A phenylalanine on a helix of the target, a DUF4430 domain-containing protein, sits between a lysine and a glutamate, giving this site an aromatic ring flanked by opposite charges. The binder is a nanobody (VHH). All structures and outcomes here are model predictions, and experiments might show different effects on binding.

Target sequence: MRSSLFFALFSALVASVQSQSVKVTLEIDGKDFTGTIPITTGPRPVFDGTLCDAGSNSATPTTALVDASDKFEFNVQSHYDEALKDFIITAIDVDEADSAYQWNIYVNNALITNGGCHVAVTGGDQVKFALEPIQ

Starting nanobody: EVQLVESGGGLVQPGGSLTLSCAASGSIATIKVMAWYRQAPGKKRELVAEITRRGSTDYMDSVKGRFTISRDNAKNSVYLQMNSLRAEDTAVYYCAAQAIYGRRITPPHWGQGTLVTVSS

This is the structural model for those sequences.
């Protein structure tokens, strides 16, 4: 019975494998481009290769949007804002932000203000990107 | 209008295998995502597997390593190879498709379902 220890070790290794991805519902509420997408998302590089992980190896609203854009083959444009230290979404598909309208981000109906890469999301969360008048 | 037709359901013994097929027809925008859902008696419909137009896949945890989803884009068809079947896989299996049409990501289009029974 020289291999009894190996069976225990193999069982522990299998039990320790965990996925870091979570499933969220993404809503896009643009002027012309809309939809609701179930999406599995996790921490990843976005746009220019910057890691988007909320500082905690977490899925974020922005990773959900980028993963959805790959899944449904639509365009997402952004620029990095030095004051926010995060990306501002400037277009989702045909719907562009401008001097009157901006893309706001909501998690479970709460407006976020720290940028979409700075907020962690968990399984079952609702994430919304909405093109709304600038207040 | 998109119509989805499933086939391949039936009765199979535990440990057995089955292949489900689904073909989309009718007025079709480019279908971006095809998927299989299932609903067991008394349970909510749940996503089993999905596949993008480019071939990227996602599976529910309980079927990983046993089920394989694939698609043929030219035929607008999706398949589910189910191996090592268990009693808990017994359900009605539904094909689903989502597309972009008129600048909108469509709600899922659903097939009528095909019954899979895993029983001795």
């Amino acid at each position: 019975m020289r291999s009894s220890l190996f069976f225990a070790l193999f069982s522990a290794l299998v039990a320790s494998v965990q996925s870091q991805s979570v499933k969220v519902t993404l809503e896009i509420d643009g002027k012309d481009f809309t939809g609701t997408i179930p999406i599995t998302t996790g921490p990843r590089p976005v746009f220019d290769g910057t890691l988007c992980d909320a500082g905690s190896n977490s899925a974020t609203p922005t990773t959900a949007l980028v993963d959805a854009s790959d899944k449904f083959e639509f365009n997402v444009q952004s620029h990095y804002d030095e004051a926010l230290k995060d990306f501002i979404i400037t277009a989702i598909d045909v719907d562009e932000a401008d001097s009157a309208y901006q893309w706001n981000i909501y998690v479970n109906n709460a407006l976020i203000t720290n940028g979409g890469c700075h907020v962690a999301v968990t399984g079952g969360d609702q994430v919304k990107f909405a093109l709304e008048p600038i207040q | 209008e998109v119509q989805l037709v499933e086939s391949g359901g039936g009765l199979v013994q535990p440990g057995g295998s089955l292949t489900l097929s689904c073909a989309a027809s009718g007025s079709i925008a480019t279908i971006k995502v095809m998927a299989w859902y299932r609903q067991a008696p008394g349970k909510k419909r749940e996503l089993v597997a999905e596949i993008t137009r480019r071939g990227s896949t996602d599976y529910m945890d309980s079927v990983k390593g046993r089920f394989t989803i694939s698609r043929d884009n030219a035929k607008n068809s999706v398949y589910l190879q189910m191996n090592s079947l268990r009693a808990e896989d017994t359900a009605v299996y539904y094909c689903a498709a989502q597309a972009i049409y008129g600048r909108r990501i469509t709600p899922p289009h659903w097939g009528q379902g095909t019954l899979v029974t895993v029983s001795s």

Residues are numbered sequentially along each chain, not by an antibody scheme. At the start, binder K32, V33, Q98, I100 and I105 gather around that ring, target F72. Binder E50 forms a salt bridge with target K71, while binder K32 and R53 pair with target E73. CDR3 also runs along target residues 32 to 37. Each round applies its swaps to the parent sequence, the best design so far.

## Round 1: positions 53 and 104

Swapping R to G at position 53 in CDR2 and R to E at position 104 in CDR3 weakens the modelled interaction. Glycine gives up the salt bridge to target E73, while residue 104 only grazes target T34 before and after. The lost bridge is the likelier cause, though the swaps are not separated.

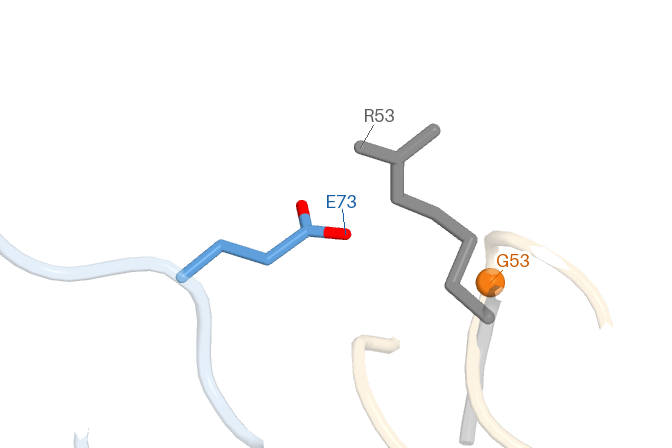
R to G at position 53 near target E73, with the old side chain gray, the new one orange and target residues blue. Dashes in these pictures mark polar contacts in a single prediction; the text follows the consensus of the predictions, so the two can differ.

## Round 2: position 32

With K to A at position 32 in CDR1, the design ranks worse. Alanine still lies against target F72 but cannot pair with E73, which probably accounts for the decline. In CDR3, I100 and I105 lose contact with target F33 and G35 respectively, while binder R103 picks up F33.

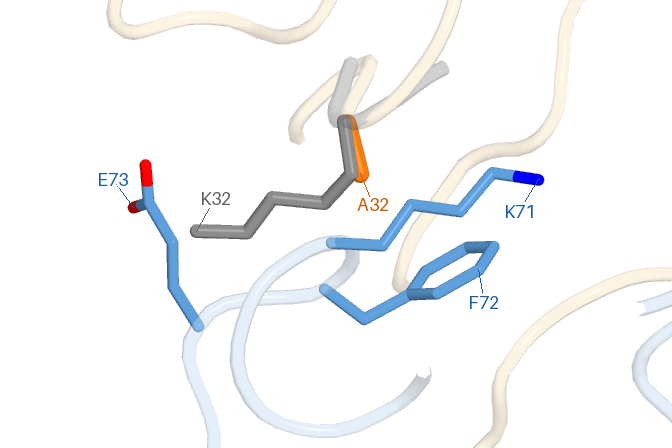
K to A at position 32, with target K71, F72 and E73.

## Round 3: position 33

The CDR1 swap of V to W at position 33 underperforms in silico. Valine fits against both target K71 and F72, whereas tryptophan keeps only F72, and binder I100 parts from target F33. The large indole may not fit where the compact valine does.

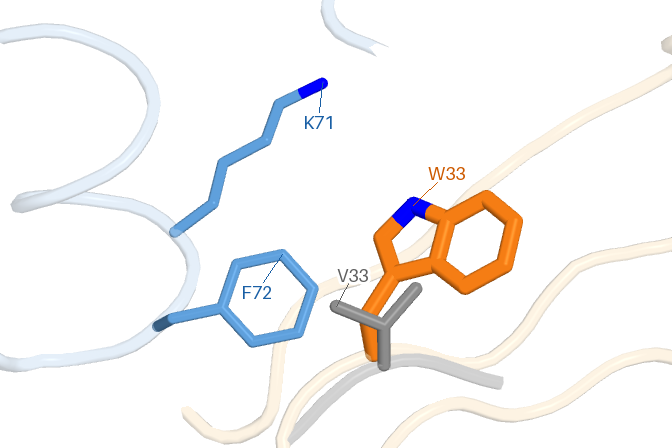
V to W at position 33, with target K71 and F72.

## Round 4: position 53

A variant carrying R to L at position 53 is predicted to bind more weakly. Leucine makes no lasting contact where arginine bridged to target E73, and binder I100 loses target F33. This single swap suggests that the arginine matters in itself, since a hydrocarbon offers a carboxylate neither charge nor hydrogen bonds.

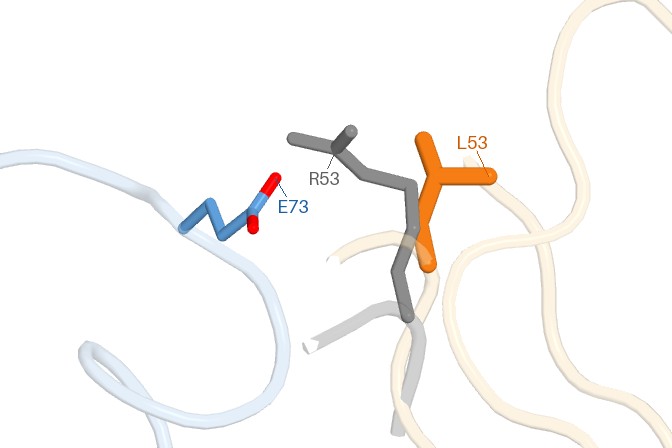
R to L at position 53, with target E73.

## Round 5: positions 32 and 53

Together, K to R at position 32 and R to S at position 53 rank worse. Binder R32 rests against target F72 and E73 and hydrogen-bonds to the F72 backbone, while binder S53 hydrogen-bonds to E73. Both original salt bridges to that glutamate are gone, and the new bonds apparently do not make up for them.

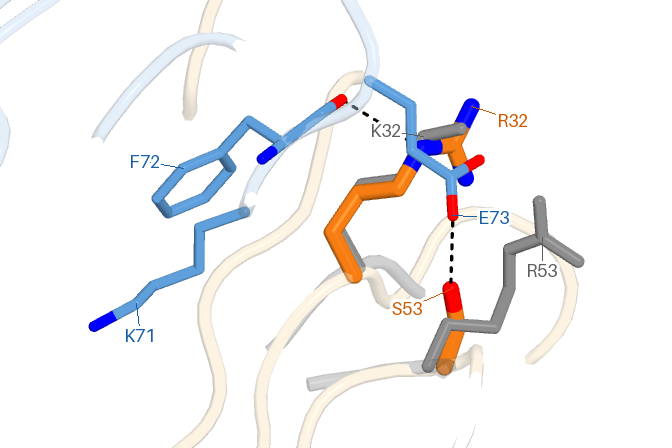
K to R at position 32 and R to S at position 53, with target K71, F72 and E73.

## Round 6: position 32

The modelled interaction gets weaker with K to I at position 32. Like alanine, isoleucine keeps target F72 but forfeits the bridge to E73. Binder I100 also leaves target F33 and F72, and binder I105 leaves target G35. Hydrophobic bulk seems a poor substitute for the lysine's charge.

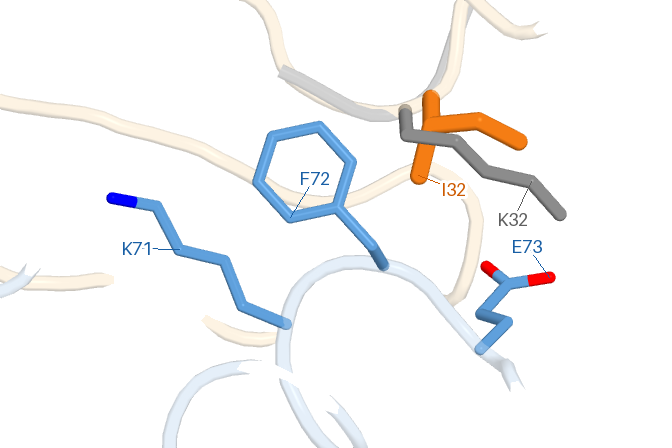
K to I at position 32, with target K71, F72 and E73.

## Round 7: positions 53 and 104

Combining R to G at position 53 with R to Y at position 104 ranks far worse. The bridge from position 53 to target E73 disappears, as does contact between binder I100 and target F33. Tyrosine, like arginine, merely brushes target T34, so the contacts do not clearly explain the steeper fall than in round 1.

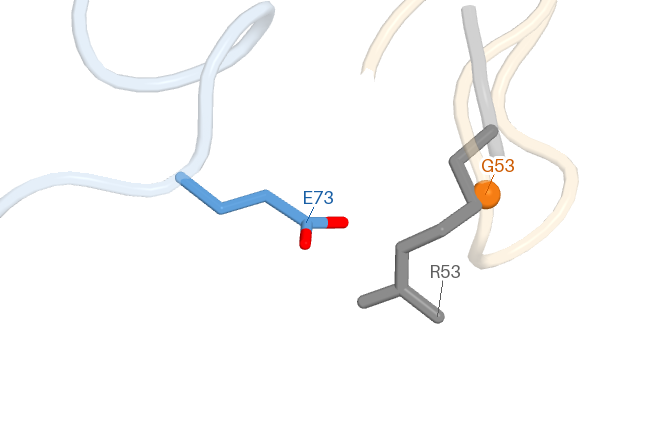
R to G at position 53, with target E73.

## Round 8: position 50

After the swap of E to K at position 50 in CDR2, the nanobody is predicted to bind far more weakly. The glutamate formed a salt bridge with target K71, and reversing its charge plausibly turns attraction into repulsion. The variant cannot be placed reliably on the target, so its contacts are unknown.

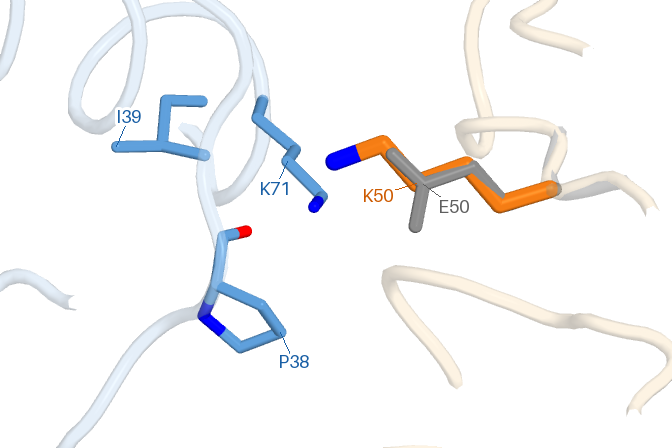
E to K at position 50, with the variant laid onto the earlier design's pose beside target P38, I39 and K71.

## Round 9: position 53

Changing R to K at position 53 gives a design that underperforms in silico. Lysine keeps the positive charge yet holds no stable contact with the target. Reaching target E73 may require arginine's extra length and its broad guanidinium group.

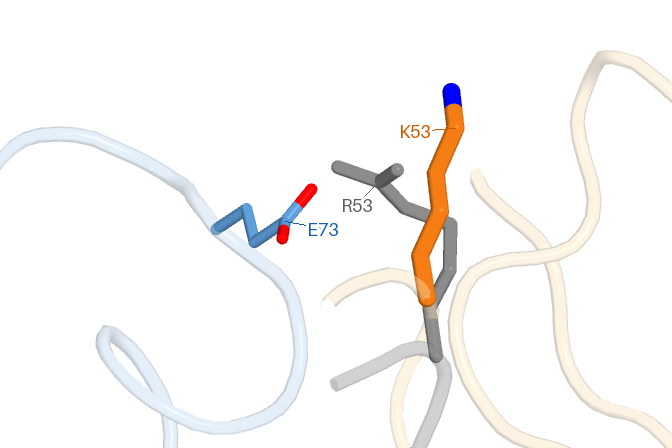
R to K at position 53, with target E73.

## Round 10: position 53

The swap of R to Y at position 53 ranks worse. Tyrosine only skims target E73, and its neutral ring cannot replace the salt bridge, which is the likely cost. The starting nanobody remains the parent sequence.

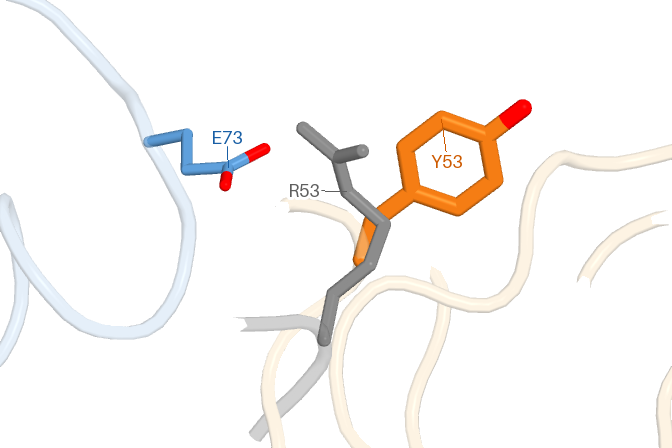
R to Y at position 53, with target E73.

## Round 11: position 103

With R to G at position 103 in CDR3, the modelled interaction gets stronger. Arginine leaned on target D32; glycine instead makes a backbone-to-backbone hydrogen bond with target T34, and binder I100 gains target F74. Removing the side chain may let the loop settle more comfortably along the target strand. This variant becomes the parent sequence.

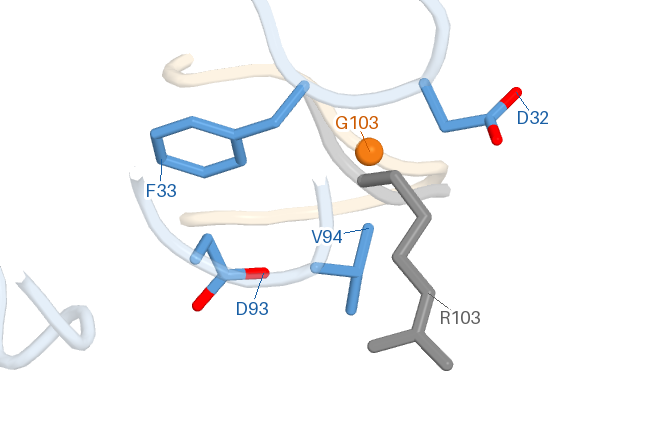
R to G at position 103, with target D32, F33, D93 and V94.

## Round 12: position 102

Next door in CDR3, G to R at position 102 outperforms the parent sequence in silico. Neither residue touches the target consistently, so the contacts do not explain the gain. R102 is carried forward alongside G103.

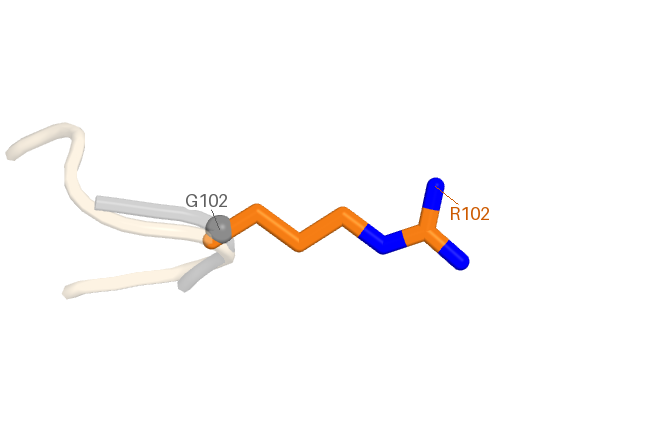
G to R at position 102, with no target residue close enough to be drawn.

## Round 13: position 100

The design ranks far worse with I to A at position 100. Isoleucine spans target F33, F72 and F74, while alanine reaches only F72, and binder I105 loses target G35. Binder D58 gains a salt bridge to target K23 and contact with T40, but these apparently cannot offset an underfilled aromatic patch.

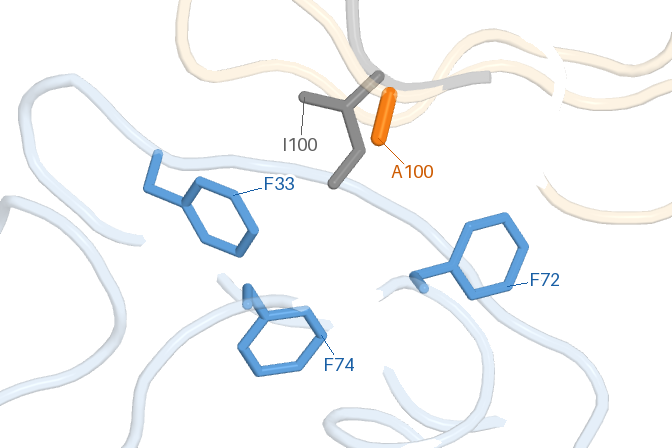
I to A at position 100, with target F33, F72 and F74.

## Round 14: position 104

Swapping R to S at position 104 weakens predicted binding. Serine hydrogen-bonds to the side chain and backbone of target T34, which arginine hardly touched. However, binder G103 loses its own backbone bond to T34, and binder I100 loses target F74. The new bonds may come at the expense of a better loop arrangement.

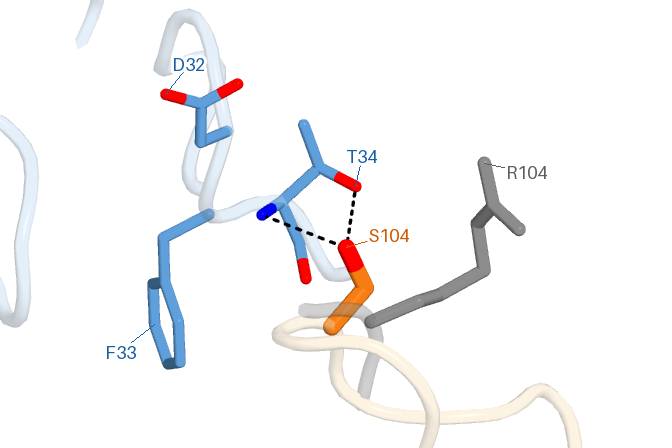
R to S at position 104, with target D32, F33 and T34.

## Round 15: positions 58 and 104

A variant with D to E at position 58 in CDR2 and R to E at position 104 is predicted to bind more tightly. In the parent sequence, D58 only grazes target T40; the longer glutamate restores a hydrogen bond seen at the start. Residue 104 remains in marginal contact with target T34. Neither swap can be credited alone, and both enter the parent sequence.

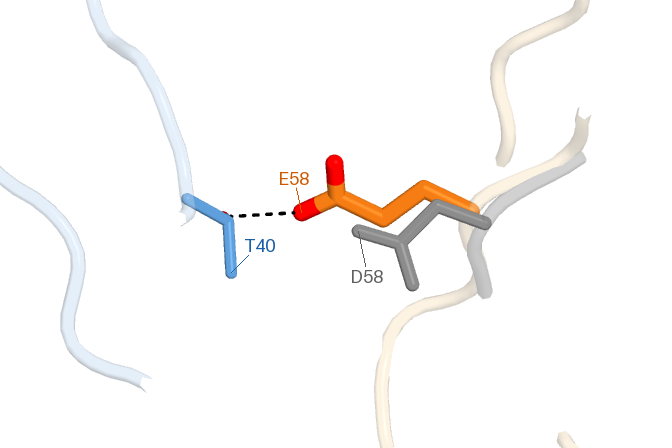
D to E at position 58, with target T40.

## Round 16: position 103

The modelled interaction gets much weaker with G to L at position 103. Leucine retains the backbone bond to target T34 and adds contacts with D32, F33 and V94, so lost contacts are not the explanation. The loop may need a backbone shape that glycine adopts more easily.

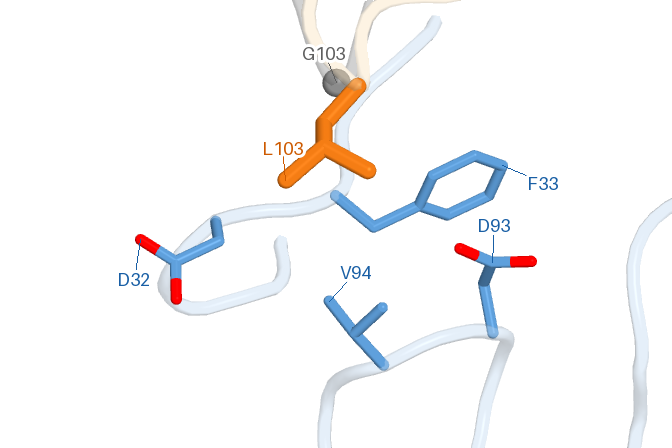
G to L at position 103, with target D32, F33, D93 and V94.

## Round 17: position 103

Swapping G to R at position 103, which restores the starting residue, underperforms by a wide margin in silico. Arginine meets target D32 again, and this time the backbone bond to T34 persists. That bond alone therefore seems insufficient to explain glycine's advantage, which more likely reflects its size or flexibility.

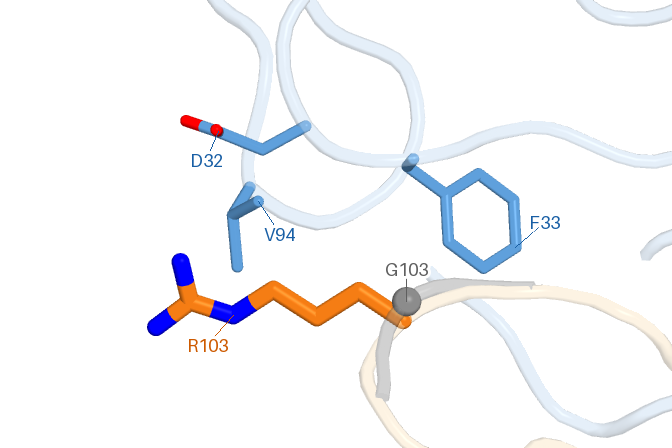
G to R at position 103, with target D32, F33 and V94.

## Round 18: positions 28 and 98

Pairing I to G at position 28 in CDR1 with Q to I at position 98 in CDR3 ranks worse. Binder residue 28 makes no persistent target contact in either form, and residue 98 stays against target F72. Binder R53 gains packing against target E73, but binder E58 loses its bond to target T40 and binder I100 slips off F72. These indirect losses may explain the result, though neither swap can be singled out.

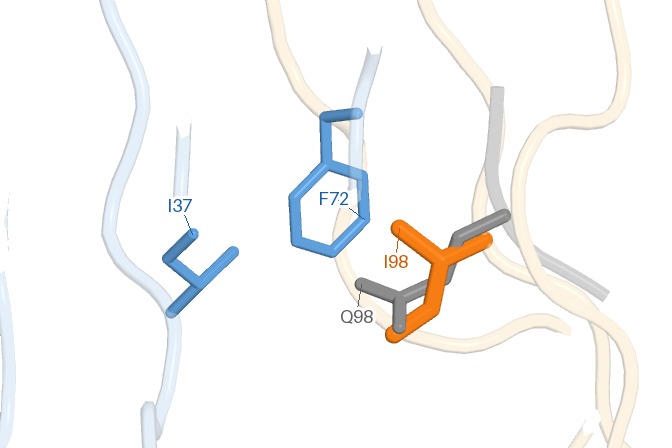
Q to I at position 98, with target I37 and F72.

## The resulting design

The best design overall comes from round 15 and ranks far better than the start. It carries D to E at position 58, G to R at position 102, R to G at position 103 and R to E at position 104, and its interface is predicted with confidence.

Final nanobody: EVQLVESGGGLVQPGGSLTLSCAASGSIATIKVMAWYRQAPGKKRELVAEITRRGSTEYMDSVKGRFTISRDNAKNSVYLQMNSLRAEDTAVYYCAAQAIYRGEITPPHWGQGTLVTVSS

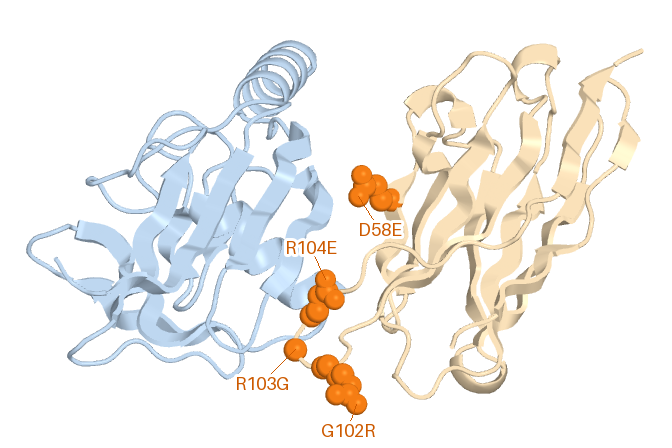
The whole final complex, with the target pale blue, the binder pale orange and the side chains that differ from the start as orange spheres.

## What the target wants

The predictions favor hydrophobic cover for target F33, F72 and F74, supplied by binder I100 and I105, with a compact V33 and with Q98 beside target F72. Around this core they favor matched charges: binder E50 opposite target K71, and binder K32 and R53 opposite target E73. At position 53, even lysine falls short of arginine.

Along the target strand, the preferred CDR3 has glycine at position 103, whose backbone joins that of I105 in bonding to target T34. Arginine at binder position 102 helps for reasons the contacts do not reveal, and glutamates at 58 and 104 are favored as a pair.

The predictions argue against reversing the charge at binder position 50, giving up either bridge to target E73, shrinking binder I100, or placing bulky side chains at binder positions 33 and 103. Added contacts are no guarantee of improvement, as leucine at 103 and serine at 104 both touch the target more yet rank worse.